The target was a DUF1934 domain-containing protein from Eubacteriales.

Target sequence: MKDVIISITGTQTVDSGDDVIELVTDGKYCYSENESLIIYNESSLTGMEGTKTTFKIEKDVVTLTREGAVNSQMLFQKGRKHFFIYDTPYGATTMGVDTRKLHTNMGEHGGKMDIVYSVDVDNLILGKNVFSINVKEVKA

Starting minibinder: MIKPTLRIKLSDSDKSAEELIKRAEKLLKEVRKTKKDSSAAALAYLIEYLLFLASKSPEMNKVYARRAVKILEKVLKQ

Every structure here was computed, and every verdict on binding was drawn from those predicted interfaces rather than measured.

Round 1 made the binder mutations T5→I, L6→I and E59→A, and the variant was predicted to bind about as well as its parent, the starting design. Position 5 kept its backbone hydrogen bond to target V24, a bond that needs no particular side chain. I6 traded target L23 for I21, and both it and A59 still touched target L45.

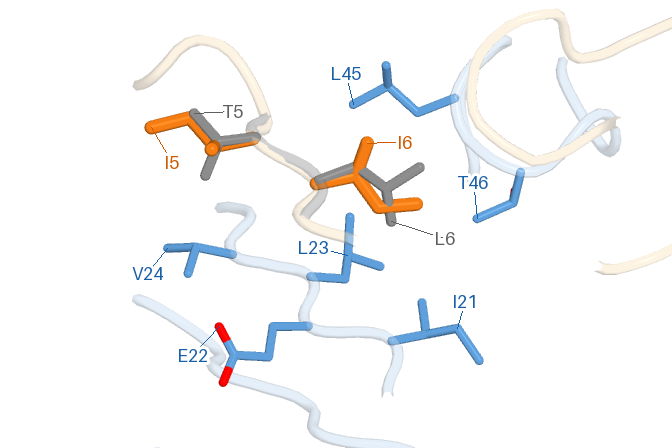
L6→I and T5→I near target I21, L23, V24 and L45, with old side chains gray, new ones orange and target residues blue. Only one of the repeated predictions is pictured each time, with dashes for its possible hydrogen bonds; the text counts only contacts that most of the models share.

Round 2 tried D12→L, Y49→L and V63→I, and in the model this variant seemed to bind less strongly than the parent. The ring of binder Y49 had lain against target Y86, T88, P89 and Y90, whereas leucine reached only Y86. Binder F52 also left Y90. The other two mutations hardly altered their contacts, so thinner packing here was a plausible cause.

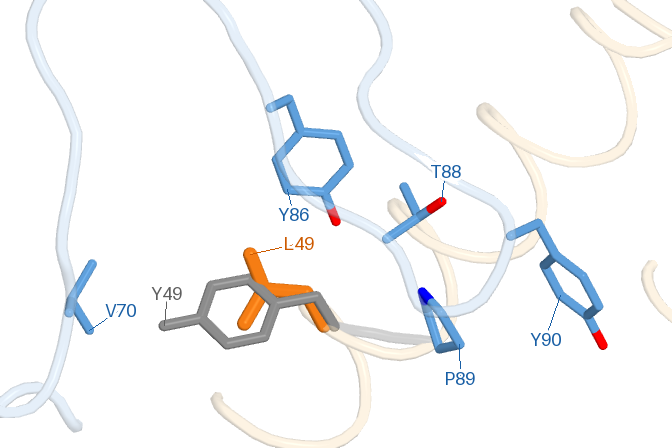
Y49→L beside target Y86, T88, P89 and Y90.

For round 3, with S11→A, L46→M and E48→Y, the predicted outcome was a wash. The longer M46 reached beyond target Y86 to M95 and L126, and Y48 stayed against target Y90. Alanine, lacking a hydroxyl, gave up the side-chain hydrogen bond to target D19, and its backbone bond to D18 went too.

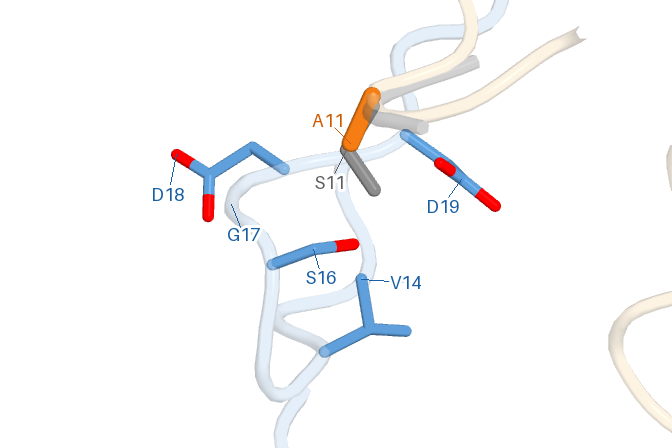
S11→A beside target G17, D18 and D19.

Round 4 combined T5→I, S11→A and E59→A, and computed binding remained essentially unchanged. This time A11 kept its backbone bonds to target D18 and D19, while I5 and A59 preserved the old contacts. The serine hydroxyl in this binder loop appeared dispensable.

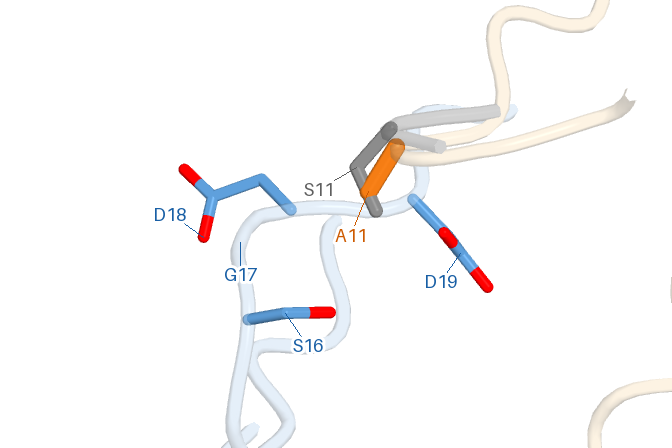
S11→A with target S16 through D19.

In round 5, T5→V, L6→P and R7→Y rendered the modelled binder far less sticky. Its strand slipped by two residues along the target's: Y7 now paired with target V24 in place of position 5, and K9 with target E22. Position 6 lost target L23 and L45. Proline has no backbone NH and fits strands poorly, making it the likeliest cause, though it was not tested alone.

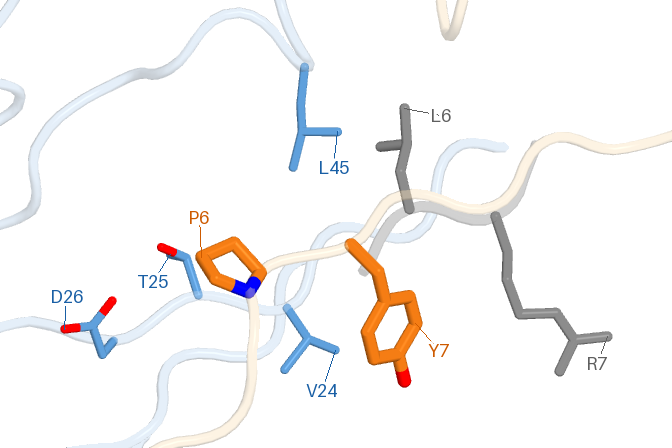
L6→P and R7→Y near target V24, T25 and L45, with the old binder laid onto the new pose.

When round 6 introduced L6→I, L10→V and L46→S, binding was expected to stay about the same. I6 again settled against target I21 and L45, while the shorter V10 only grazed target D19. S46 kept target Y86 and added a hydrogen bond to T93, suggesting that this position in the binder's second helix could accept a small polar residue.

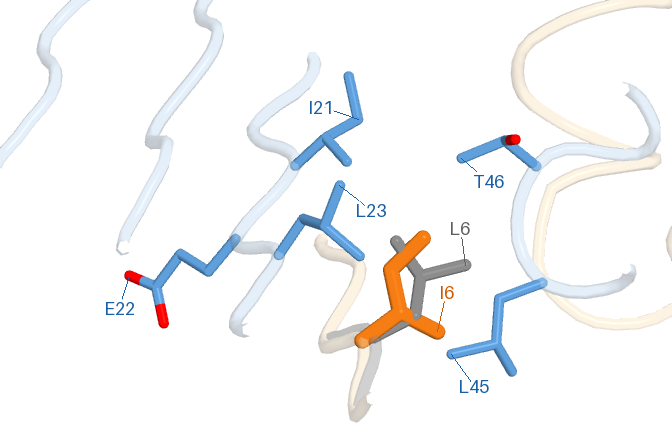
L6→I beside target I21, L23 and L45.

The round 7 variant, with L6→M, F52→M and S57→Q, was predicted to bind less tightly than the parent. M6 reached the same partners as isoleucine had, and M52 still met target Y90. But Q57 lost the hydrogen bond that serine had made to the backbone of target L45, and binder Y64 stopped packing against target T46. The longer side chain may have fitted this loop poorly.

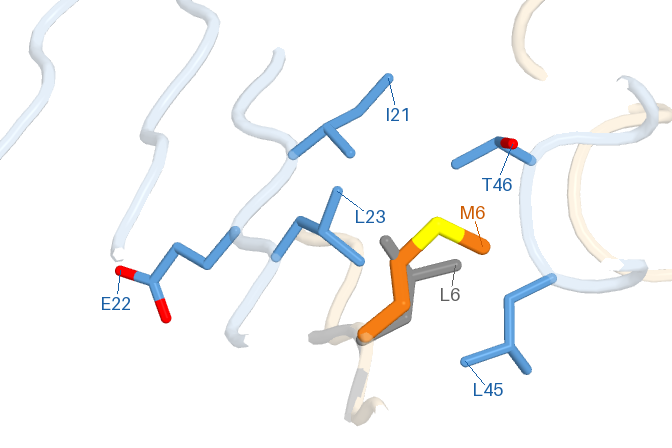
L6→M beside target I21, L23 and L45.

Round 8 brought R7→D, L10→Q and L46→F, and the variant seemed, by computation, to bind more weakly. D7 kept its backbone pairing with target E22 but placed a negative charge beside that acid, and Q10 largely withdrew from target D19. F46 gained target M95 and L126, as methionine had, while binder L43 lost target V121. Repulsion may have outweighed the added packing.

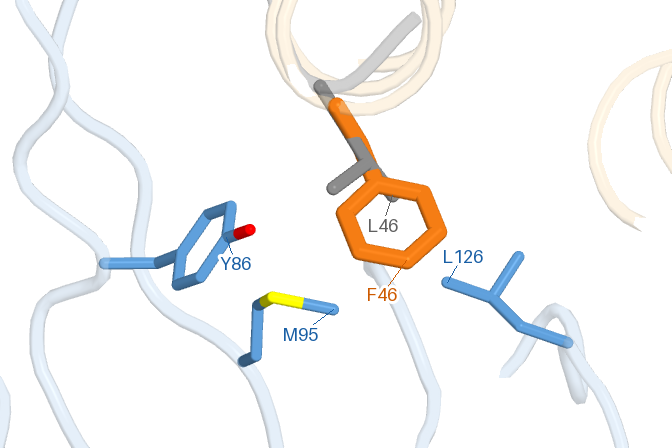
L46→F among target Y86, M95 and L126.

For L53→K, S57→N and K74→R in round 9, the predicted result was a loss. K53 gained a hydrogen bond to target Y86, and R74 exchanged packing on target L124 for a salt bridge to D15. Yet N57, like glutamine before it, lost the bond to target L45, and binder Y64 again lost its packing on target T46. That repetition suggested serine suited position 57.

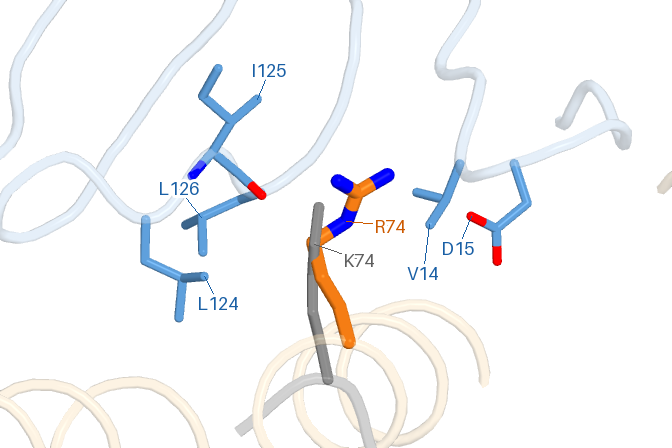
K74→R near target D15, L124 and I125.

With R7→H, S11→A and L53→Y in round 10, modelled binding deteriorated. H7 and A11 kept their backbone bonds. Y53 filled out against target G47, M48 and V70, where leucine had made little contact, but binder F52 lost target Y90 and binder R67 lost target Q12. The bulky ring may have disturbed the helices, or arginine may have been missed beside the acidic target E22.

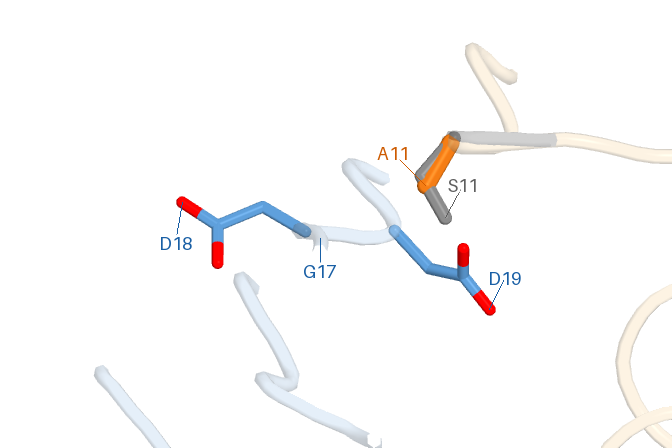
S11→A next to target G17, D18 and D19.

In round 11, K9→M, E48→Q and Y64→E made the binder less sticky in the prediction. M9 added packing on target V20, and Q48 stayed on target Y90. Binder Y64 had both rested on target T46 and hydrogen-bonded to its backbone, while glutamate made no lasting contact. Losing that anchor on the binder's third helix probably mattered most.

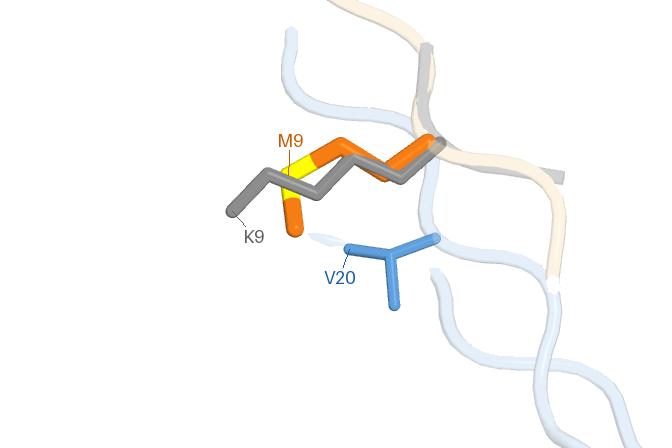
K9→M against target V20.

Once L6→I, S39→T and Y49→D were introduced in round 12, binding was expected to improve, and this variant became the parent. I6 and binder I8 both packed against target I21, and T39 preserved the hydrogen bond to target D122. D49 gave up target P89 and Y90 but, unlike leucine, kept T88 and hydrogen-bonded to Y86. That bond may have offset the lost ring, but no mutation could be credited alone.

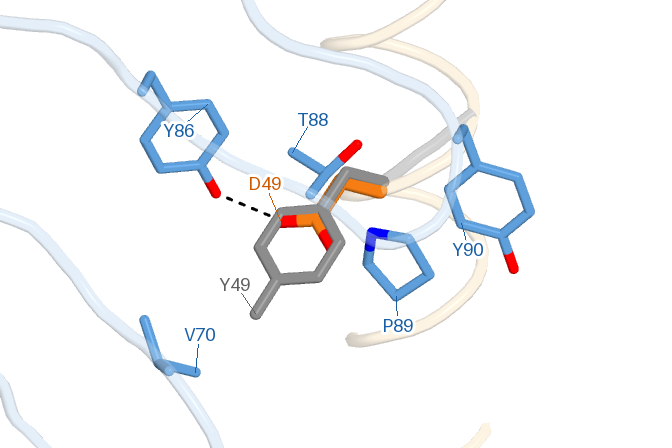
Y49→D beside target Y86, T88, P89 and Y90.

The round 13 variant added S11→A, L43→V and K70→S, and was predicted to bind more tightly still, so it became the next parent. A11 lost the side-chain bond to target D19 but gained a backbone bond to D18. V43 kept target V121 and released L126, and S70 only brushed target V14 and D15, where lysine had held nothing steadily. These contacts did not readily explain the gain.

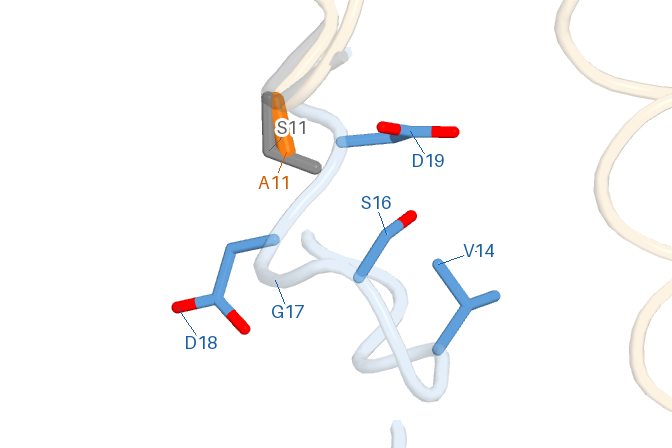
S11→A along target S16 through D19.

Round 14 tried I8→F, D49→N and R66→E, and the model seemed to bind far less strongly than the parent. F8 still met target I21, and N49 reproduced the contacts of aspartate. At binder position 66, however, a salt bridge to target D19 became a meeting of two negative charges, and binder A11 lost its bond to neighbouring D18. The charge reversal was the leading suspect.

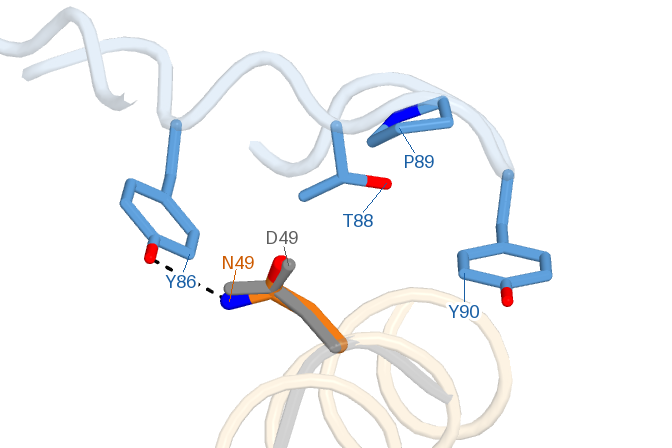
D49→N beside target Y86 and T88.

For round 15, with P4→A, T5→K and D49→Y, the computed outcome was neither gain nor loss. A4 moved against target T25, and K5 kept the backbone bond to target V24. The restored Y49 lost the hydrogen bond to target Y86 but spread over V70, P89 and Y90 as well. Broad packing and a polar bond looked like comparable solutions here.

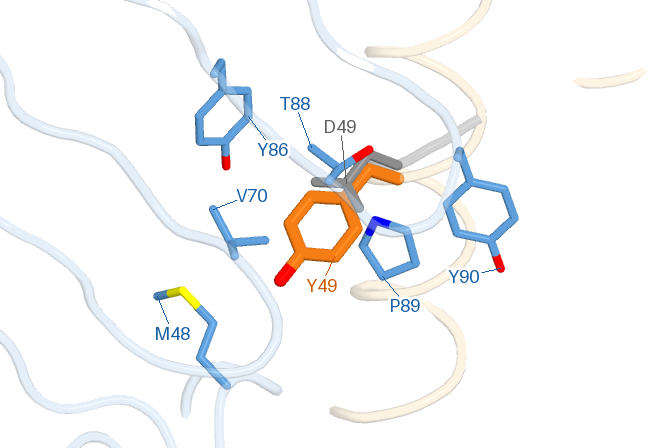
D49→Y among target V70, Y86, T88, P89 and Y90.

With T5→K, Y45→K and D49→Y in round 16, predicted binding again held level with the parent. K5 and Y49 behaved as before. K45 lost the old ring's contact with target Y90, but stayed on G91 and hydrogen-bonded to the backbone of A92, perhaps another even trade.

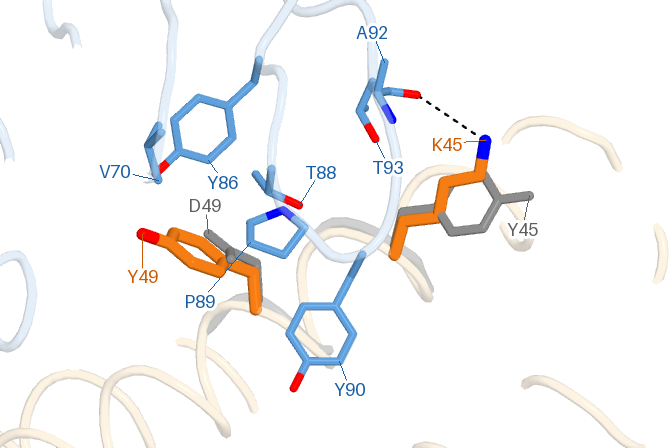
D49→Y and Y45→K near target Y86, Y90 and A92.

The best design overall came from round 13. It carried L6→I, S11→A, S39→T, L43→V, Y49→D and K70→S, and was predicted to bind better than the start.

Final sequence: MIKPTIRIKLADSDKSAEELIKRAEKLLKEVRKTKKDSTAAAVAYLIEDLLFLASKSPEMNKVYARRAVSILEKVLKQ

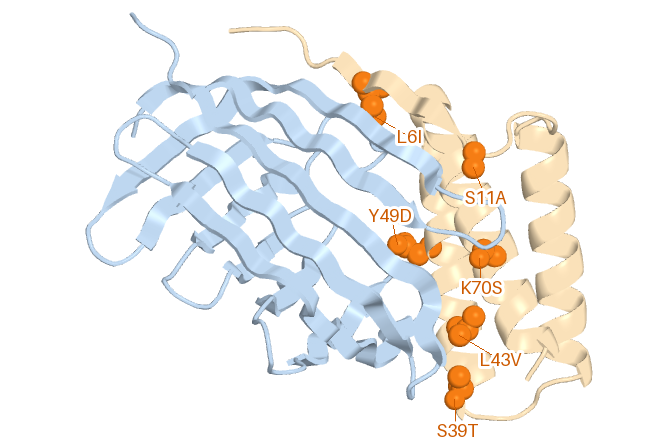
The final complex, target pale blue and binder pale orange, with side chains changed from the start as orange spheres.

So what did this target want? The predictions favored a binder strand whose positions 5, 7, 9 and 11 paired through the backbone with target V24, E22, V20 and D18, with isoleucines at 6 and 8 against target I21. Around it, they favored arginine at binder position 66 facing target D19, and serine at 57 and tyrosine at 64 bonding to the backbone of target L45 and T46. On the binder's second helix, they favored a hydroxyl at 39 for target D122, and either aspartate or tyrosine at 49 beside target Y86. Binder positions 5 and 59 were forgiving.

Since mutations always came in groups, the warnings remained inferences. The predictions disfavored proline within the strand, acids facing target D19 or E22, and larger residues at binder position 57. Extra contacts alone were no guarantee of better predicted binding, especially when an existing anchor was lost.